# Minibinder variants against a cyanobacterial transposase

The target is a transposase from Cyanophyceae, possibly a single domain of it.

Target sequence: MSRQLRRINQYRRKNKNLIAANKIKPQKWCISHTEAQTALNAQGYNVKQIKKIYCLKHQVCISFWDIKGNICSSFFSYRIFLRWQKEVESLISSCQIMKEWQRLNYLLKYEFAYYRYSQEMEEGLQAALENRMKVLTTKEPQAV

Starting minibinder: SVLDFLQRVFPRAPRSDIASKLSYGLNFLGPGEDFVFTTDDMLEFLGVPPAAAAEFLADGRRLRIRLRRRGSRLTYTYRRLRRR

Predicted starting complex, target first:
């Protein structure tokens, strides 16, 4: 039997990123100009001043002046923000049983495979996942 | 048009979704401003993660797209991005 061709709607149905799973709701963050400038400068944008910020469900639209006086606008991933890392770390530390950890680990494997994380952030979150798994493994009851 | 161009770049994307993303970007721009996004940014909006992008891009081409408002006109330029 031939497999059906995959369609964009199939990827939408299977999209298990942290926003689609309702684990992080960055549209409600009320991103400050300082937060946005810090994040964009870490991405190499040389921001002089933030002009406007408009938060969408999956992305943030930011307009800014660069240090040369040019006005620039784009969509950005919420994953460029320090707050994203802090919220993921909070999710990891909140796992109380191995089943919760396994679900979060599955979501984060999807996140690291499909979205751009800086090497530093991905490595830090992987380390946090591993450390939490060790804690939960010492607590987990022995199977029969 | 910019919409026709983007439809050729994203041949399997619903035209209304492309128009919606453009509308968000353009409503945000002031006169003479540039709006810059990648094909990965559009695919994320469409619910397609970057790792799956090649299936949904014409010839698998990843682009950086620059839109510019010139009075009542919208123009575009683009360049090809490296894979990986």
């Amino acid at each position: 039997m031939s497999r059906q061709l995959r369609r964009i709607n199939q990827y939408r149905r299977k999209n298990k990123n942290l926003i689609a799973a309702n684990k992080i709701k960055p549209q409600k963050w009320c991103i400050s100009h300082t937060e946005a400038q810090t994040a964009l400068n870490a991405q190499g944008y040389n921001v002089k001043q933030i002009k406007k910020i408009y938060c969408l469900k999956h992305q943030v639209c930011i307009s800014f002046w660069d240090i040369k006086g040019n006005i620039c606008s784009s969509f950005f991933s919420y994953r460029i923000f320090l707050r994203w890392q802090k919220e993921v770390e909070s999710l990891i530390s909140s796992c109380q049983i191995m089943k919760e950890w396994q679900r979060l680990n599955y979501l984060l494997k999807y996140e690291f495979a499909y979205y751009r994380y800086s090497q530093e952030m991905e490595e830090g979150l992987q380390a946090a996942l591993e450390n939490r798994m060790k804690v939960l493994t010492t607590k987990e009851p022995q199977a029969v | 048009s910019v919409l026709d161009f983007l439809q050729r770049v994203f041949p399997r994307a619903p035209r209304s979704d492309i128009a919606s993303k453009l509308s968000y970007g353009l409503n945000f721009l002031g006169p003479g401003e540039d709006f810059v996004f990648t094909t990965d940014d559009m695919l994320e909006f469409l619910g397609v993660p970057p790792a799956a992008a090649a299936e949904f891009l014409a010839d698998g081409r990843r682009l950086r797209i620059r839109l510019r408002r010139r009075g009542s006109r919208l123009t575009y330029t683009y360049r090809r991005l490296r894979r990986r």

All structures and binding outcomes here are computational predictions, and none has been measured.

1. The first variant is E44K+L46A+F56V. In the parent, the best design so far, E44 forms a salt bridge with target R79, the L46 backbone hydrogen-bonds to target R12, and F56 rests against target I8 and Y11. The variant is a poorer predicted binder and is set aside. It has no reliably modelled binding position, so any explanation is an inference: lysine may repel target R79, and valine may cover the target helix less well than phenylalanine.

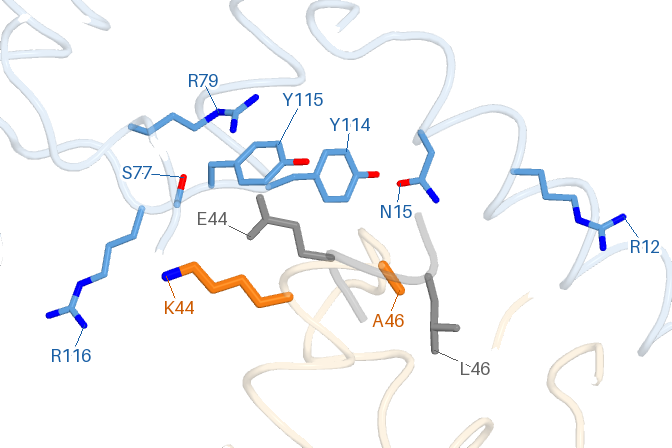
Binder mutations E44K and L46A, with old side chains in gray, new ones in orange, and target residues including R12, R79 and Y115 in blue. Only one of the repeated predictions is pictured each time, with dashes for its possible hydrogen bonds; the discussion ignores those that don't recur across predictions.

2. Y24I+E44S replaces a tyrosine lying against target Y54 and L56, along with the glutamate that pairs with target R79. Predicted binding is about the same, and the parent stays. Binder I24 now meets target L56 and F75, while S44 only grazes target Y115 and R116. Backbone hydrogen bonds to target Q59 and R12 also disappear. Either the salt bridge is dispensable or the new nonpolar contact offsets the losses.

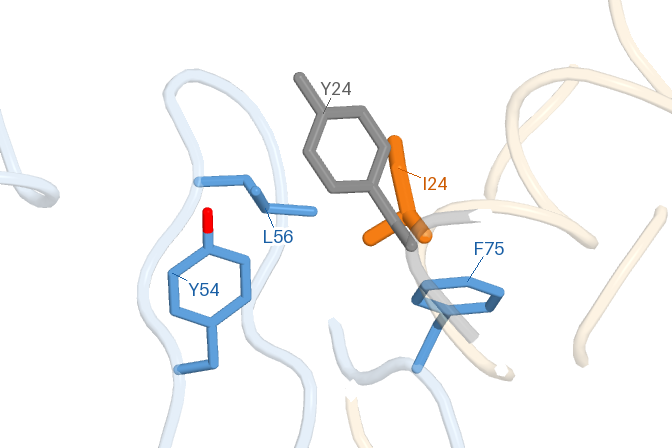
Binder mutation Y24I beside target Y54, L56 and F75.

3. F28Y+F35A+G47S alters two rings that lie on the target's strands: F28 on K52, I53, Y54 and C61, and F35 on C61, S73, S74 and F75. Binder G47 sits in a loop, just brushing target Y11, R12 and N15. The result is a poorer predicted binder, which is dropped. Its placement is uncertain. Removing the F35 ring plausibly leaves a hole, though the added hydroxyl groups could also be costly to bury.

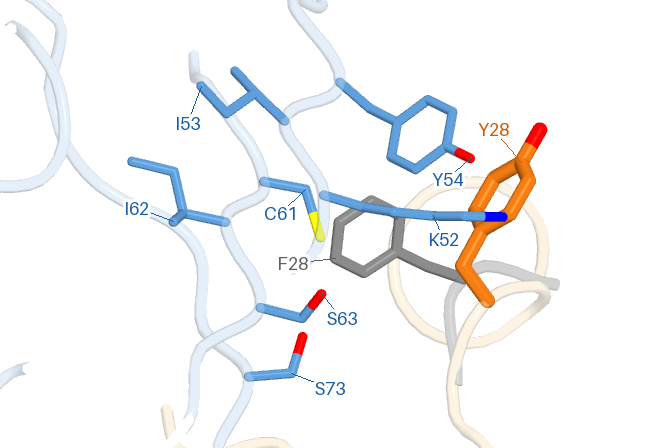
Binder mutation F28Y among target K52, I53, Y54, C61 and S63.

4. In D40W+P50D, the binder gives up an aspartate paired with target R116 and a proline touching target Y114. This makes a poorer predicted binder, so the parent is kept. No dependable complex emerges. Tryptophan cannot supply a negative charge, and aspartate is probably a worse partner than proline for an aromatic ring, but the two effects cannot be separated.

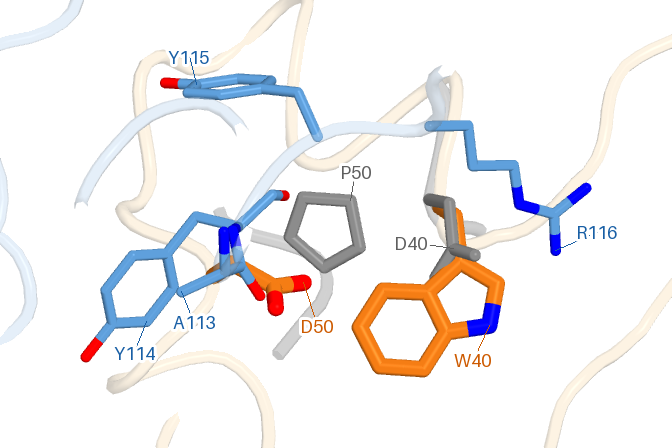
Binder mutations P50D and D40W, laid onto the parent's pose, near target Y114, Y115 and R116.

5. G47Y+P50F puts aromatic rings at the loop glycine near target R12 and N15 and at the helix 4 proline against target Y114. The variant is a far poorer predicted binder and is discarded. Its contacts cannot be assigned with confidence. Glycine permits unusual backbone angles and proline restricts them, so replacing both may distort the turn into helix 4, besides adding bulk.

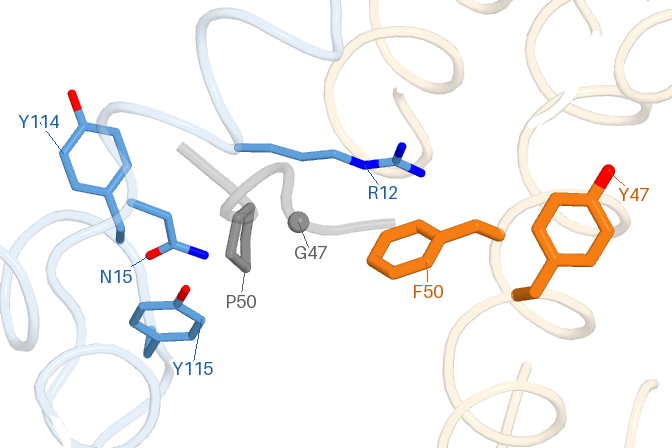
Binder mutations G47Y and P50F, superimposed on the parent's pose, with target R12, N15, Y114 and Y115.

6. L29D+E44S changes a loop leucine with no consistent target contact and again removes the charge facing target R79. The parent stays, as this is a poorer predicted binder. How it would dock is unclear. Because E44S is tolerated alongside Y24I, suspicion falls on L29D, which might unsettle the binder's own packing next to F28.

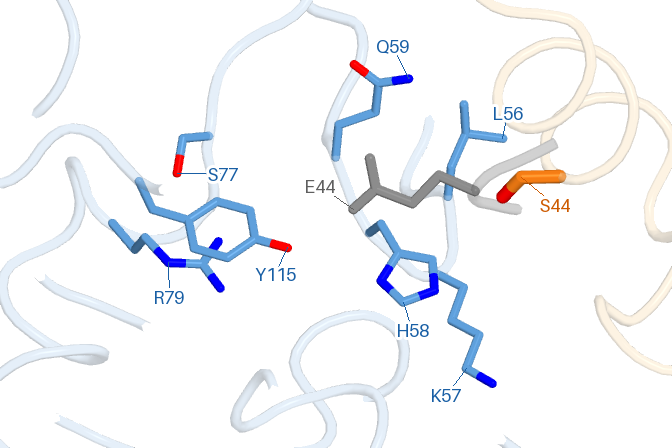
Binder mutation E44S near target Q59, R79 and Y115.

7. P14D+E55R+F56Y combines a change at a loop proline, which has no steady target partner, with two in helix 4. There E55 hydrogen-bonds to target Y11, and F56 covers target I8 and Y11. The combination is a poorer predicted binder and is not kept. Without a trustworthy pose, possible reasons include repulsion between the new arginine and target R7, or an awkward hydroxyl beside target I8.

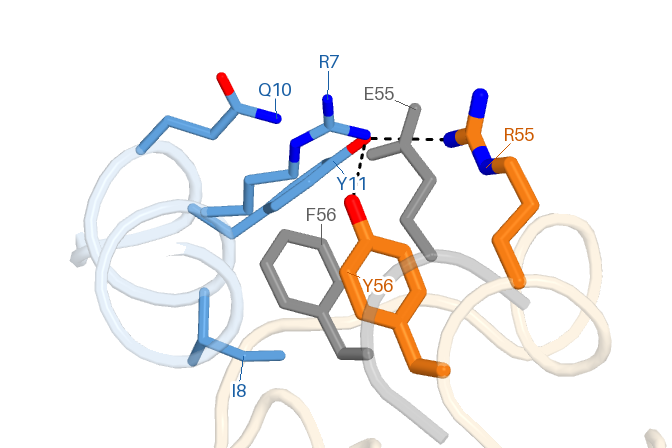
Binder mutations F56Y and E55R beside target R7, I8, Q10 and Y11.

8. F28W+F35D enlarges the ring lying on target K52 to Y54 and swaps the ring lying on target S73 to F75 for a carboxylate. A far poorer predicted binder results, and the parent is unchanged. The modelling finds no convincing arrangement. Burying a charge without a partner is expensive, which makes F35D a likely contributor, though the larger tryptophan may share the blame.

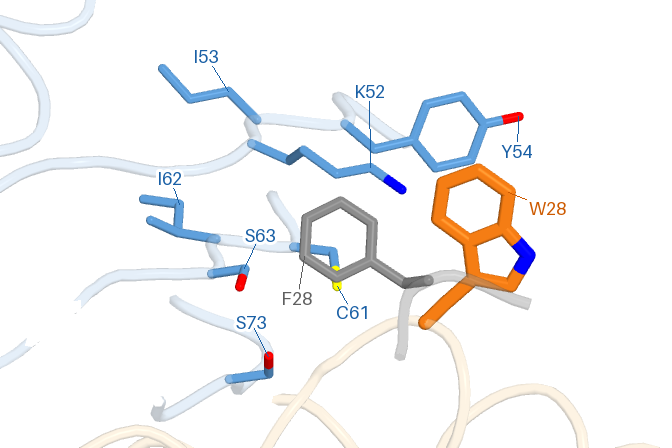
Binder mutation F28W, placed on the parent's pose, with target K52, I53, Y54 and C61.

9. D17V+F37N replaces the helix 2 aspartate that pairs with target R12 and a strand phenylalanine that lightly touches target S74. It is a poorer predicted binder and goes no further. Its interface is not reliably defined. Valine cannot keep the salt bridge, and a polar asparagine may weaken the packing that supports the binder's strand.

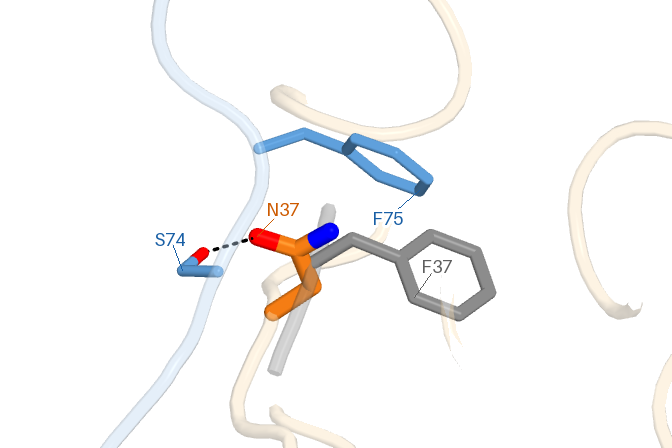
Binder mutation F37N next to target S74 and F75.

10. R12G+V36P changes the binder's own R12, which grazes target I8, and V36, whose backbone hydrogen-bonds to the backbone of target S73 and also to target S74. This variant is a poorer predicted binder, leaving the parent in place. No clear pose is available, but the chemistry is suggestive. Proline lacks an amide hydrogen and fits strands badly, so it probably disrupts the strand pairing between the proteins.

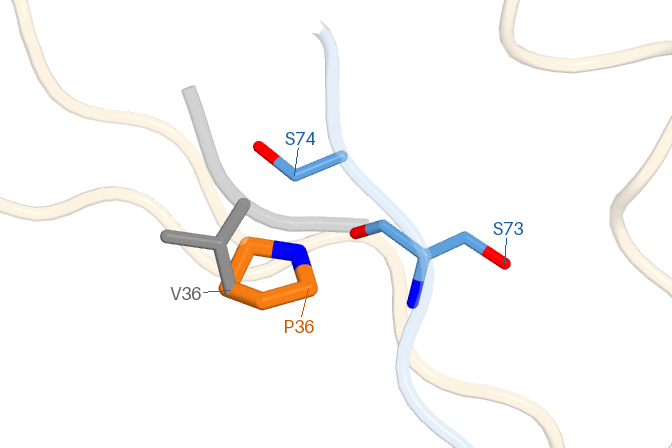
Binder mutation V36P opposite target S73 and S74.

11. K21V+Y24T puts two smaller, branched residues in helix 2. In the parent, K21 hydrogen-bonds to target Q59 and leans on target F75, while Y24 touches target Y54 and L56. The variant is a far better predicted binder and becomes the parent. V21 makes no lasting target contact, and T24 retains target Y54. Binder F45 now reaches target F75 and makes a backbone hydrogen bond to target Q59, as binder D41 loses one. Trimming helix 2 may let helix 3 settle more favorably, although neither mutation can be credited alone.

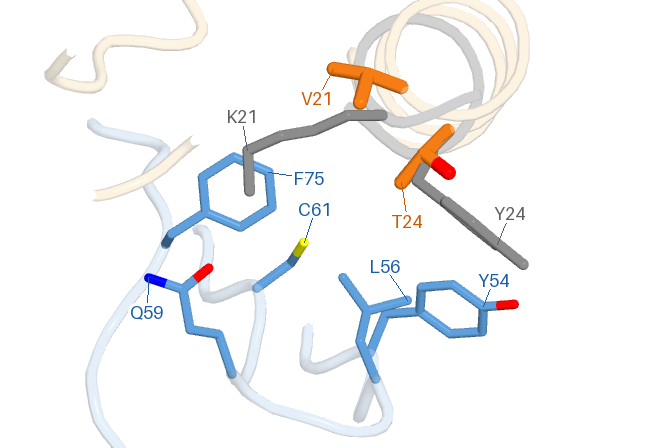
Binder mutations Y24T and K21V with target Y54, L56, Q59 and F75.

12. G30D+F45S changes a loop glycine with no regular target partner and the helix 3 phenylalanine now resting on target L56 and F75. The pair gives a better predicted binder and is carried forward. D30 forms a salt bridge with target K51, while S45 keeps the backbone bond to target Q59 and still touches target F75. Binder D40 also gains a salt bridge to target R116, and binder E44 a hydrogen bond to target Q59. These polar gains may outweigh the loss of the ring.

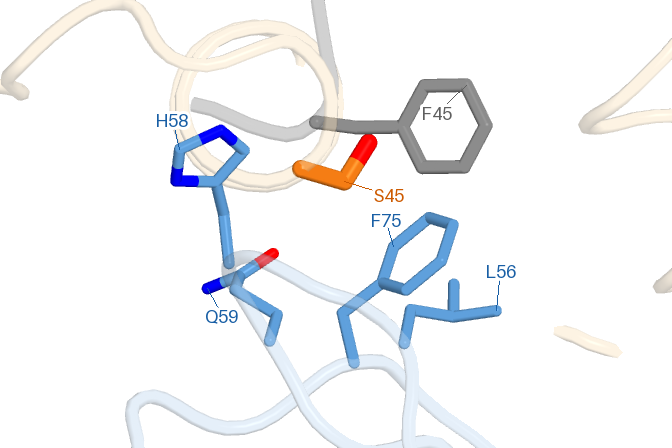
Binder mutation F45S near target L56, H58, Q59 and F75.

13. G25I+D41A+E55D affects three helices. G25 has no steady target contact, D41 lies against target F75, and E55 by now only brushes target Y11. This is a better predicted binder, and it takes over as parent. I25 and A41 both touch target F75, while D55 stays peripheral. Binder D30 adds a salt bridge to target K52, although D40 loses its link to target R116. A likely explanation is that the target's F75 ring prefers nonpolar neighbors to a carboxylate; isoleucine and alanine also suit helices better than the residues they replace.

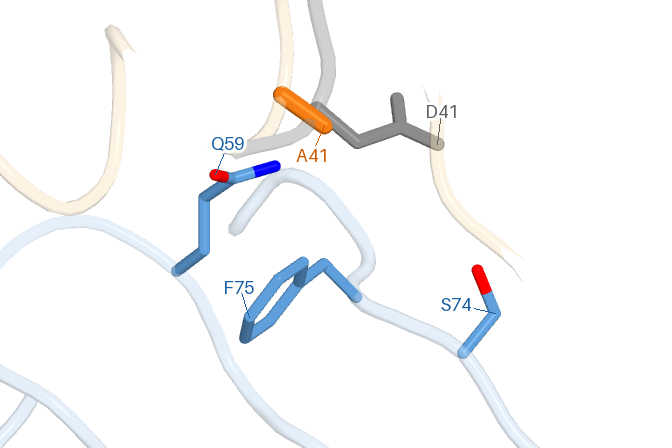
Binder mutation D41A beside target Q59, S74 and F75.

14. F28R+F35R puts positive charges at both rings on the target's strands. F28 now spans target K52 to Y54 and C61 to S63, and F35 covers target C61 and S73 to F75. The outcome is a far poorer predicted binder, and neither mutation is kept. R28 touches only target Y54, and R35 only target S73, to which it hydrogen-bonds. That bond apparently cannot repay the lost packing, and the nearby target K51 and K52 may repel the added charge.

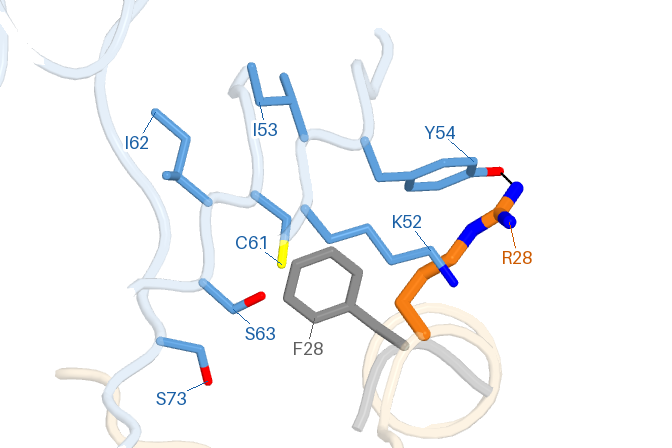
Binder mutation F28R among target K52, Y54, C61 and S63.

15. R12V+F28W+F35L replaces a binder arginine close to the like-charged target R7 and resizes the two hydrophobic residues that share target C61. The parent holds, since the variant is a poorer predicted binder. W28 keeps its predecessor's contacts and adds target S73, L35 no longer reaches target C61, and V12 just grazes target Q4 and I8. Binder P14 and V48 both lose target I8. Looser packing at these sites may outweigh any relief from repulsion.

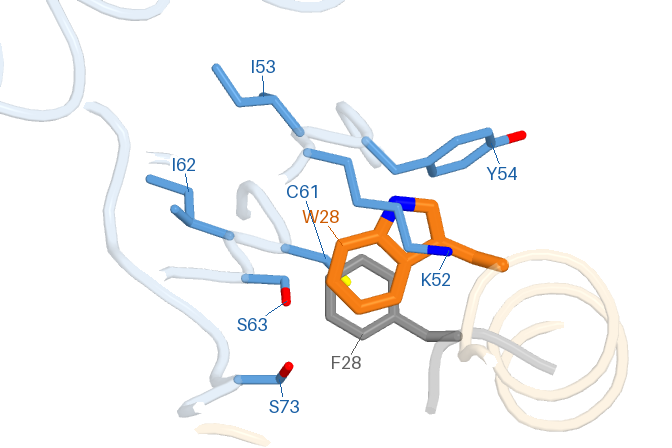
Binder mutation F28W with target K52, Y54, C61, S63 and S73.

16. F35G+S45M removes the side chain covering target C61 and S73 to F75, and replaces the serine that hydrogen-bonds to target Q59. It is a poorer predicted binder and is not adopted. G35 scarcely reaches target S73, whereas M45 lies against target L56, Q59 and F75. Binder T24 loses target Y54, and binder F28 loses target I53. The methionine's packing seems insufficient to make up for the missing ring and hydrogen bond.

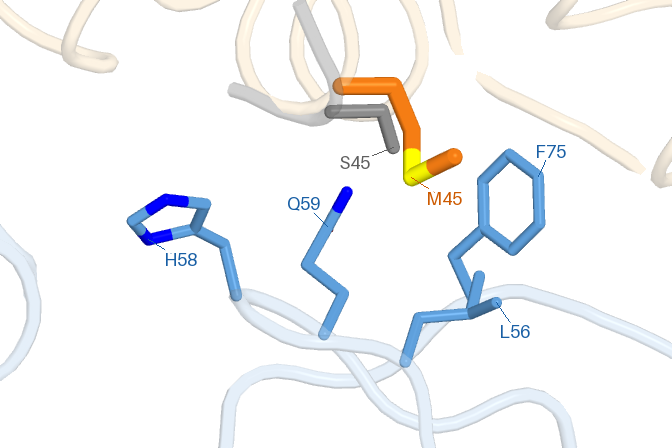
Binder mutation S45M near target L56, H58, Q59 and F75.

The best design overall is variant 13, which carries K21V+Y24T+G25I+G30D+D41A+F45S+E55D. It is a far better predicted binder than the start, and its interface is modelled with confidence.

Final sequence: SVLDFLQRVFPRAPRSDIASVLSTILNFLDPGEDFVFTTDAMLESLGVPPAAAADFLADGRRLRIRLRRRGSRLTYTYRRLRRR

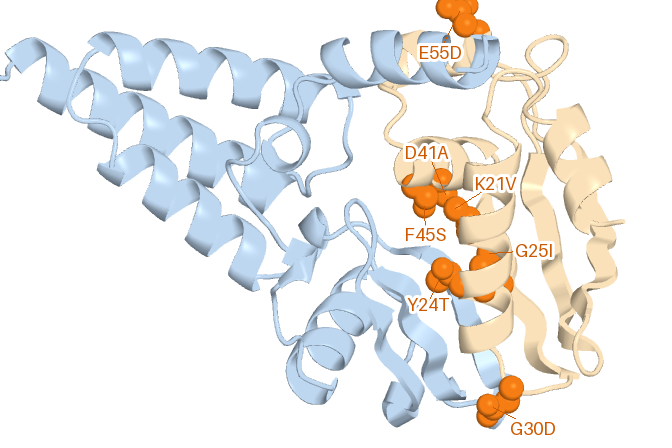
The final complex, with the target in pale blue, the binder in pale orange, and side chains that differ from the start as orange spheres.

The predictions favor a binder that covers the target's strands with phenylalanines at positions 28 and 35, and pairs with target S73 through a strand-compatible residue such as V36. Every variant replacing F35 fares worse, though none changes it alone. Around this center, they favor compact residues at binder positions 21 and 24, nonpolar ones at 25 and 41 against target F75, a small polar one at 45 facing target Q59, and an acid at 30 beside target K51 and K52. These preferences all come from mutations made in groups.

On the target's helices, the favored design keeps binder D17 paired with target R12, binder F56 on target I8 and Y11, and binder P50 on target Y114, with glycine at 47 in the loop before it. The predictions argue against charges at binder positions 28 and 35, a smaller side chain at 35, proline in the pairing strand, and bulky rings at 47 and 50 together.